Researcher: The target is a DUF2442 domain-containing protein from Aquificales, possibly just one domain of it: MIIIEHDDHFEIGFEEFTPQNEINFSIAPLGEDYRILIFDDKQITVPYQFIKELYKKPLIKLFTYVKLEENGMIVGHPIADIEVDRNAVWKVL

The starting design is an 85-residue minibinder: QRSRLVSEAARRELLREIRFLISRVERLLRERAEAGEPGSKTSRDLRDILEFLEETYRRAEGGRATRHARRVVRVLRQSIDRLAQ

Predicted complex (target, then binder):
Amino acid sequence: MIIIEHDDHFEIGFEEFTPQNEINFSIAPLGEDYRILIFDDKQITVPYQFIKELYKKPLIKLFTYVKLEENGMIVGHPIADIEVDRNAVWKVL
Amino acid sequence: QRSRLVSEAARRELLREIRFLISRVERLLRERAEAGEPGSKTSRDLRDILEFLEETYRRAEGGRATRHARRVVRVLRQSIDRLAQ
């Protein structure tokens, strides 16, 4: 899995991710110090500080990727743009 | 026909599990309020989880995103367990 921070958004990528008909996105609490980002049935645990930064730049560009064995190059494909909303606990795209 | 009945049974089981977790969170919130801690961070986190469980119930009841809902329920149960220690 890959996270790339940009000036105005985050890119988040999962290796060989195949989305369903819709992309469901949730941010679930895990104790005081962590949150779990859930994209359909893929998940990533992040420190709570990451969520603070995400709300400052509340756009995630979700992508899937493969690593080419011969040279280690990463080939990515966009899946969805997810606008993060503090007031929504579950978003469907 | 049997495939539809199995899918409906699985959804009813998921909805039952969500109701159980909602009841558990409500009990934990009442216990904290009785102990004089209704405004604590843990109480706020439990209320956020309750909201999430209620939304997850609505989505699962509508038959949408059952795989995602099962993942969410698993995560929220873990979160509740940690807050209830």

Where do they meet?

Modeller: The binder's second and third helices lie against target strands carrying Asn24 to Leu30 and Arg35 to Ile38, beside a loop bearing Asp40 and Asp41. All structures and binding effects here are computed, and none has been checked by experiment.

Researcher: What happens if the binder takes phenylalanine 52 to lysine, valine 72 to tryptophan and arginine 82 to leucine?

Modeller: Computed binding goes down sharply, and the variant cannot be placed reliably. Binder Phe52 originally covers target Ser26, Ile27, Ala28 and Val89. A charge on that largely nonpolar patch may be costly, as may tryptophan's bulk near target Ile38.

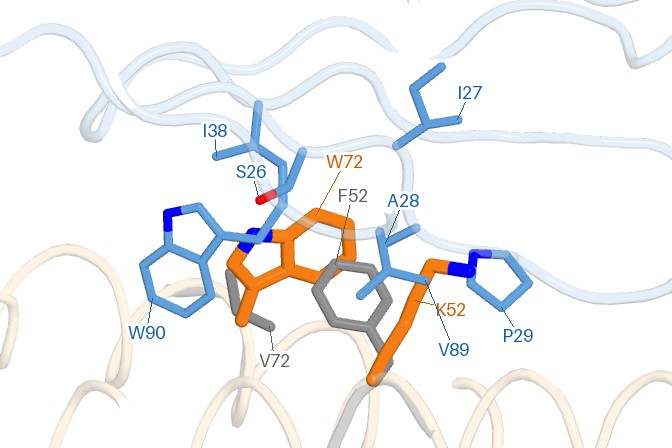
Phenylalanine 52 to lysine and valine 72 to tryptophan, overlaid on the earlier pose near target Ser26 and Ile38, with old side chains gray, new ones orange and target residues blue. These views use one predicted model apiece and draw its polar contacts as dashes; the text follows the consensus of the predictions, so the two can differ.

Researcher: And phenylalanine 52 to leucine, glutamate 55 to leucine, arginine 59 to histidine and arginine 67 to phenylalanine?

Modeller: That ranks far worse, with no dependable pose. Binder Glu55 and Arg59 normally rest against target Trp90, while binder Arg67 forms a salt bridge with target Asp41 that phenylalanine cannot replace.

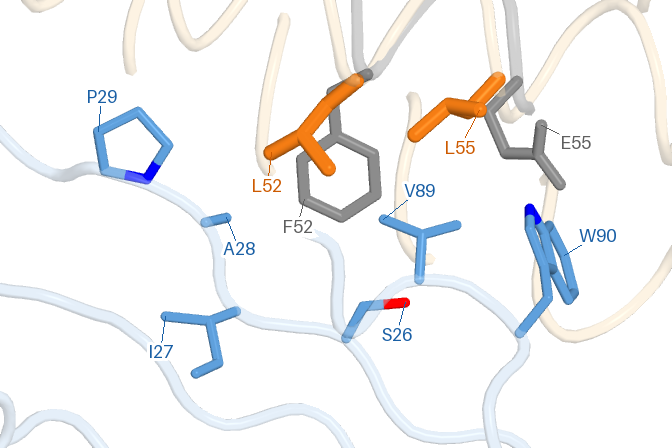
Phenylalanine 52 and glutamate 55 to leucine, near target Ala28 and Trp90.

Researcher: What about lysine 41 to arginine, phenylalanine 52 to aspartate and glutamate 55 to serine?

Modeller: The set is predicted to be deleterious, and its placement is uncertain. Arginine keeps a positive charge near target Arg35, and aspartate may be expensive to bury where the ring sat.

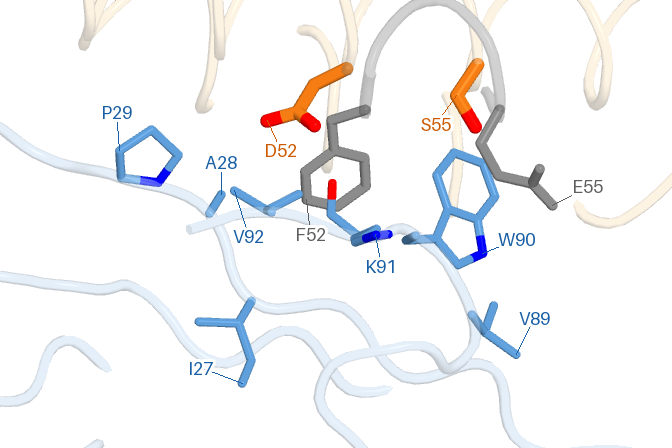
Phenylalanine 52 to aspartate and glutamate 55 to serine, near target Ile27 and Trp90.

Researcher: Phenylalanine 52 to tyrosine with histidine 68 to leucine?

Modeller: It ranks far worse and finds no convincing fit. Binder His68 nestles among target Asn24, Phe25, Ile38, Asp40 and Trp90, hydrogen bonding to Ser26 and the Asp40 backbone. Leucine's side chain cannot make those bonds, a plausible cost.

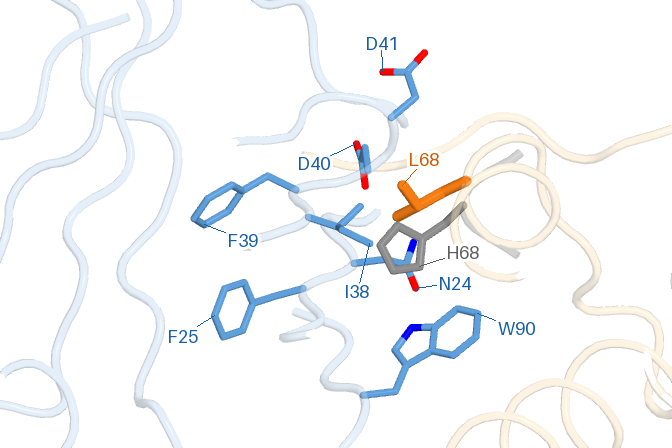
Histidine 68 to leucine, overlaid on the earlier pose near target Asn24 and Asp40.

Researcher: How about lysine 41 to threonine, glutamate 55 to histidine and arginine 67 to glutamate?

Modeller: Computed binding goes down, leaving the pose unresolved. Binder Lys41 no longer offers its charge to target Glu32, and Glu67 may repel target Asp41, which the arginine attracted.

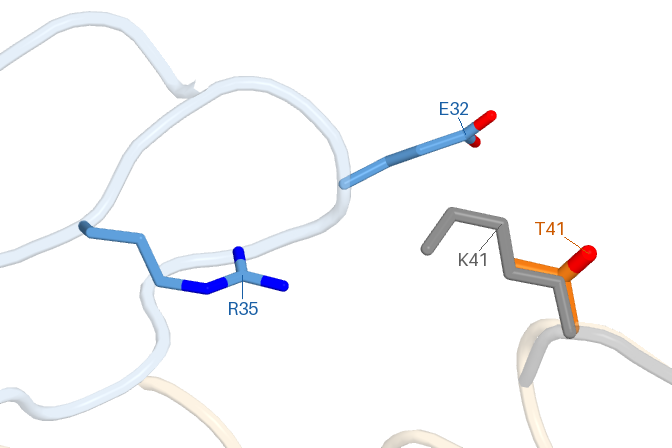
Lysine 41 to threonine, overlaid on the earlier pose beside target Glu32 and Arg35.

Researcher: Glutamate 55 to glutamine with arginine 71 to valine?

Modeller: The pair is predicted to be neutral, so the starting design remains the current lead. Binder Gln55 only grazes target Trp90. Val71 gives up the arginine's hydrogen bond to target Gln43, but still meets Ile38 and adds Asp41.

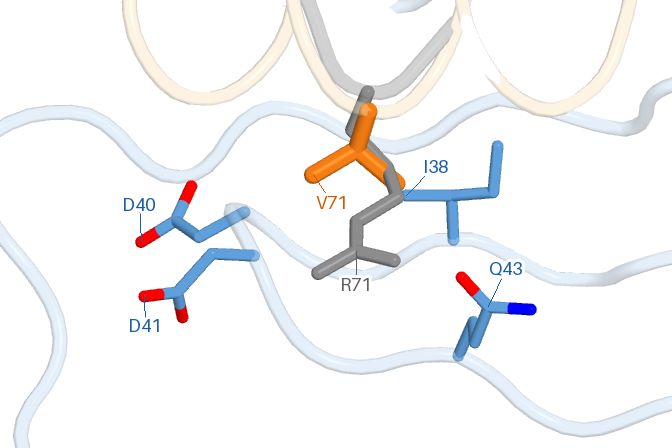
Arginine 71 to valine, near target Ile38, Asp41 and Gln43.

Researcher: Phenylalanine 52 to tyrosine, paired with alanine 65 to histidine?

Modeller: This ranks worse, without a trustworthy pose. Binder Ala65 sits in a loop, lightly brushing target Asn24 and Trp90. Histidine may crowd them, or tyrosine's hydroxyl may fit poorly on the strand.

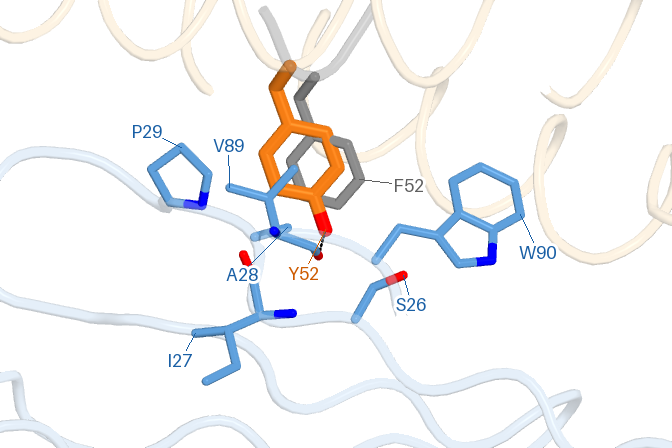
Phenylalanine 52 to tyrosine, near target Ser26, Ala28 and Val89.

Researcher: Arginine 44 to alanine with arginine 71 to valine?

Modeller: Computed binding goes up, making this the current lead. Binder Val71 again meets target Ile38 and Asp41, while binder Val75 loses Ile38. Position 44 has no lasting target contact, so the contacts leave the gain unexplained, though alanine generally favors helices.

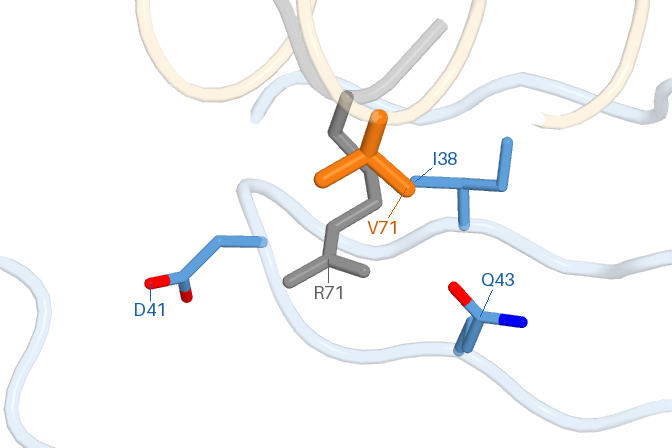
Arginine 71 to valine, beside target Ile38 and Asp41.

Researcher: From there, arginine 64 to tyrosine and valine 75 to arginine?

Modeller: They are predicted to be strongly deleterious, and the binder has no settled position. Tyrosine removes a salt bridge to target Glu22. Arginine puts a long, charged chain where valine fitted against target Ala28 and Ile36, probably a poor match.

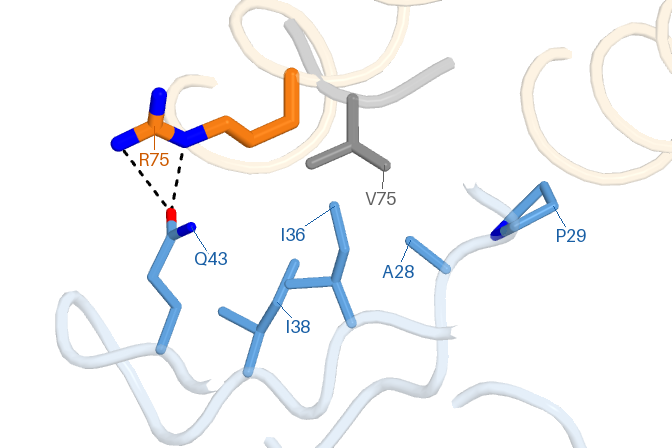
Valine 75 to arginine, near target Ala28, Ile36 and Ile38.

Researcher: Glutamine 1 to histidine and arginine 82 to valine?

Modeller: This variant ranks better and becomes the current lead. Binder Val82 only skims target Leu30, which the arginine lay against, and Gly31. Position 1 makes no regular contact. Elsewhere, binder Ile49 settles against target Pro29, which may help.

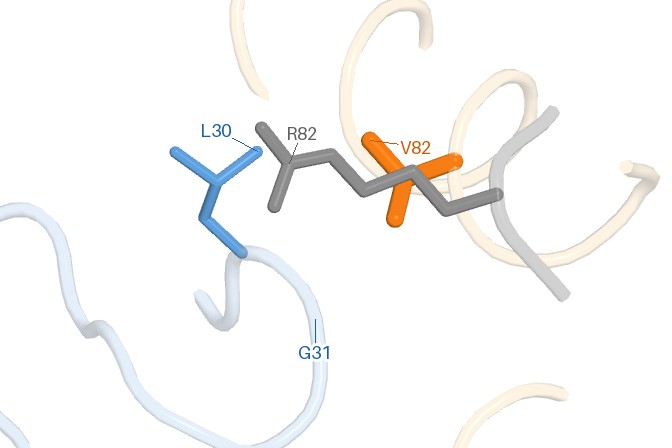
Arginine 82 to valine, beside target Leu30 and Gly31.

Researcher: Serine 23 to glycine, phenylalanine 52 to glutamine and glycine 62 to alanine?

Modeller: Computed binding is essentially unchanged, so these are not kept. Binder Gln52 trades the ring's packing for a hydrogen bond to the target Ile27 backbone, while positions 23 and 62 stay off the interface. Binder Asp45 gains target Pro29 and a salt bridge to Arg35, and binder Arg59 bonds to target Asn24. However, binder Thr56, Arg59 and His68 all leave target Trp90.

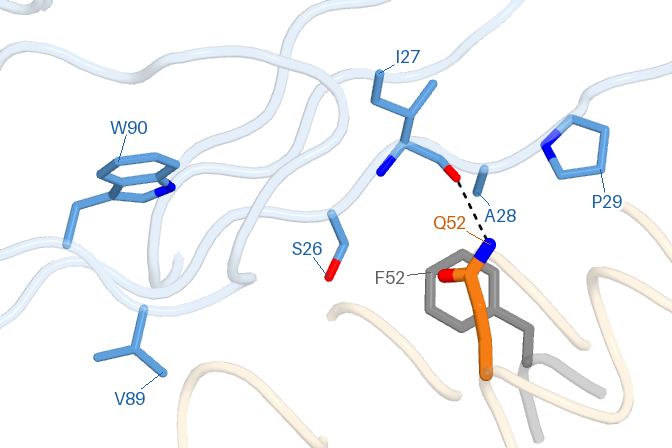
Phenylalanine 52 to glutamine, near target Ile27 and Trp90.

Researcher: Suppose phenylalanine 52 to glutamine and glycine 62 to alanine come with lysine 41 to glutamine instead?

Modeller: That is predicted to be beneficial, and all three enter the current lead. The same contacts are exchanged, including the new bond to target Ile27. Binder Gln41 now grazes target Arg35 rather than Glu32. Removing a positive charge near Arg35 may help, although this variant also differs from the previous one by retaining binder Ser23.

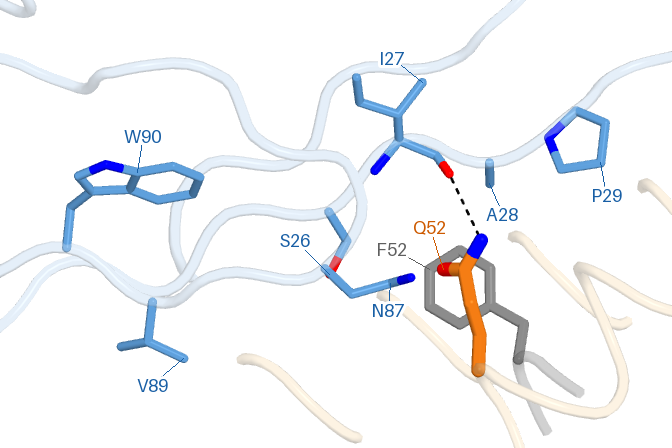
Phenylalanine 52 to glutamine, near target Ile27, Asn87 and Val89.

Researcher: What of arginine 4 to proline, serine 23 to glycine, alanine 69 to glycine and valine 71 to alanine?

Modeller: Computed binding goes up, and this takes over as the current lead. Binder Ala71 keeps target Asp41 but releases Ile38, and binder Arg67 now leans on Asp41. A smaller side chain may let that loop sit closer, but the other three substitutions, which lack stable target contacts, could contribute.

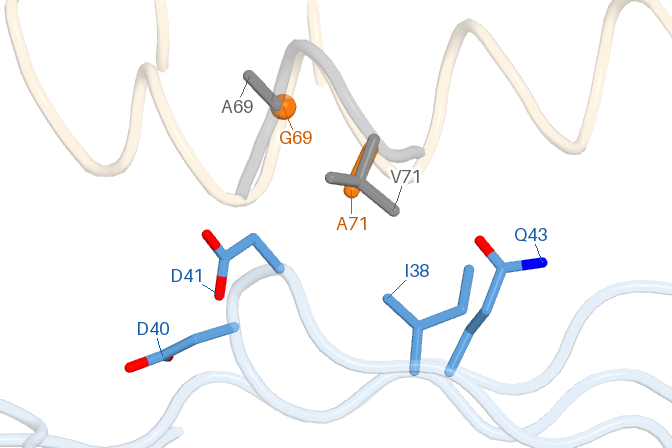
Valine 71 to alanine and alanine 69 to glycine, near target Ile38 and Asp41.

Researcher: Alanine 71 to valine with valine 73 to alanine?

Modeller: It ranks far worse. Binder Val71 regains target Ile38, while binder Arg67 loses its packing against target Asp41. Valine served at 71 in earlier leads, so context probably matters. Position 73 does not engage the target, and trimming it may weaken the binder's own fold.

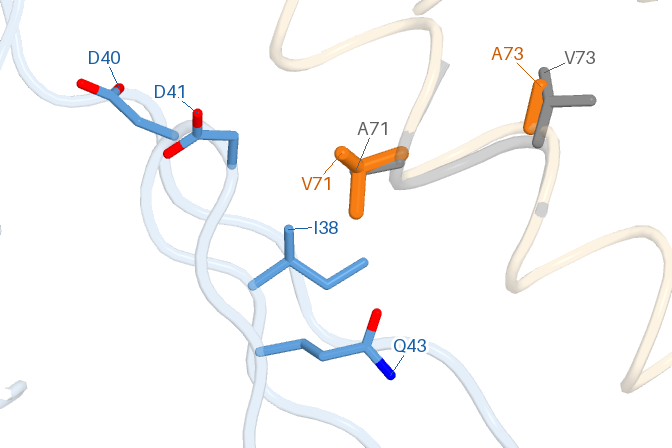
Alanine 71 to valine and valine 73 to alanine, near target Ile38 and Asp41.

Researcher: Aspartate 45 to alanine, histidine 68 to phenylalanine, valine 75 to glutamate and glutamine 78 to histidine?

Modeller: Computed binding falls steeply, and no reliable complex emerges. The variant forfeits binder Asp45's salt bridge and His68's hydrogen bonds, brings a charge toward target Ile36 and Ile38, and alters a contact with target Leu30. Any of these could matter.

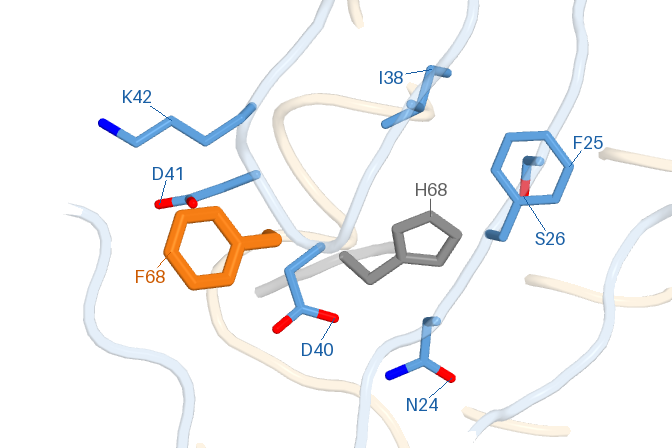
Histidine 68 to phenylalanine, overlaid on the earlier pose near target Ser26 and Asp40.

Researcher: Alanine 71 to arginine, arginine 74 to serine, glutamine 78 to serine and serine 79 to leucine?

Modeller: These are predicted to be strongly deleterious, with the pose in doubt. Binder Arg74 only brushed the target, but Gln78 lay against target Leu30, and Ser79 bonded to the target Pro29 backbone. Serine may be too short for Leu30, and leucine lacks the hydroxyl for that bond.

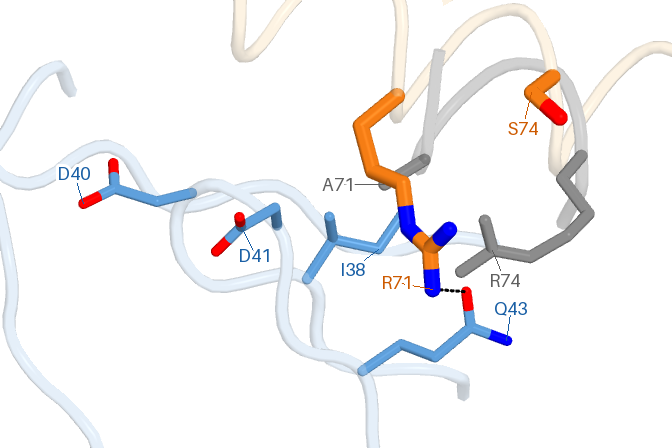
Alanine 71 to arginine and arginine 74 to serine, near target Asp41 and Gln43.

Researcher: Isoleucine 18 to valine, alanine 71 to valine and valine 73 to alanine?

Modeller: The variant ranks worse. Binder Val71 meets target Asp41 just as alanine does, and positions 18 and 73 stay clear of the target, so the contacts offer no explanation.

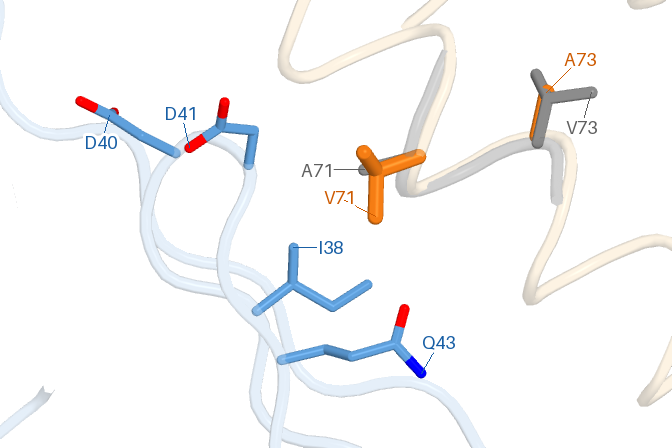
Alanine 71 to valine and valine 73 to alanine, near target Asp40 and Asp41.

Researcher: Which design comes out best overall?

Modeller: The one that introduced Pro4, Gly23, Gly69 and Ala71, while inheriting His1, Gln41, Ala44, Gln52, Ala62 and Val82. It ranks far better than the start, with a confidently predicted interface: HRSPLVSEAARRELLREIRFLIGRVERLLRERAEAGEPGSQTSADLRDILEQLEETYRRAEAGRATRHGRAVVRVLRQSIDVLAQ

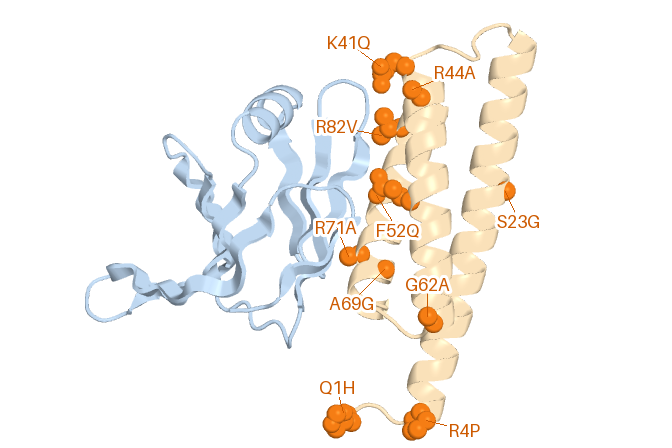
The final complex, with the target pale blue, the binder pale orange and side chains that differ from the start as orange spheres.

Researcher: So what does this target want from a binder?

Modeller: The predictions favor polar anchors around a compact nonpolar patch, although no substitution appears alone. Binder His68 bonds to target Ser26 and the Asp40 backbone, Gln52 and Ser79 to the target backbone at Ile27 and Pro29, and Arg59 to target Asn24. Charges are complementary, with binder Asp45 facing target Arg35 and binder Arg67 facing target Asp40 and Asp41.

For packing, they favor binder Ile49 on target Pro29, Val75 on target Ile36 and Ile38, and Gln78 on target Leu30, with a small residue at binder position 71. They argue against charges at binder positions 52 and 75, nonpolar replacements for His68 or Ser79, losing the positive charge at 67 and, more tentatively, shrinking Val73.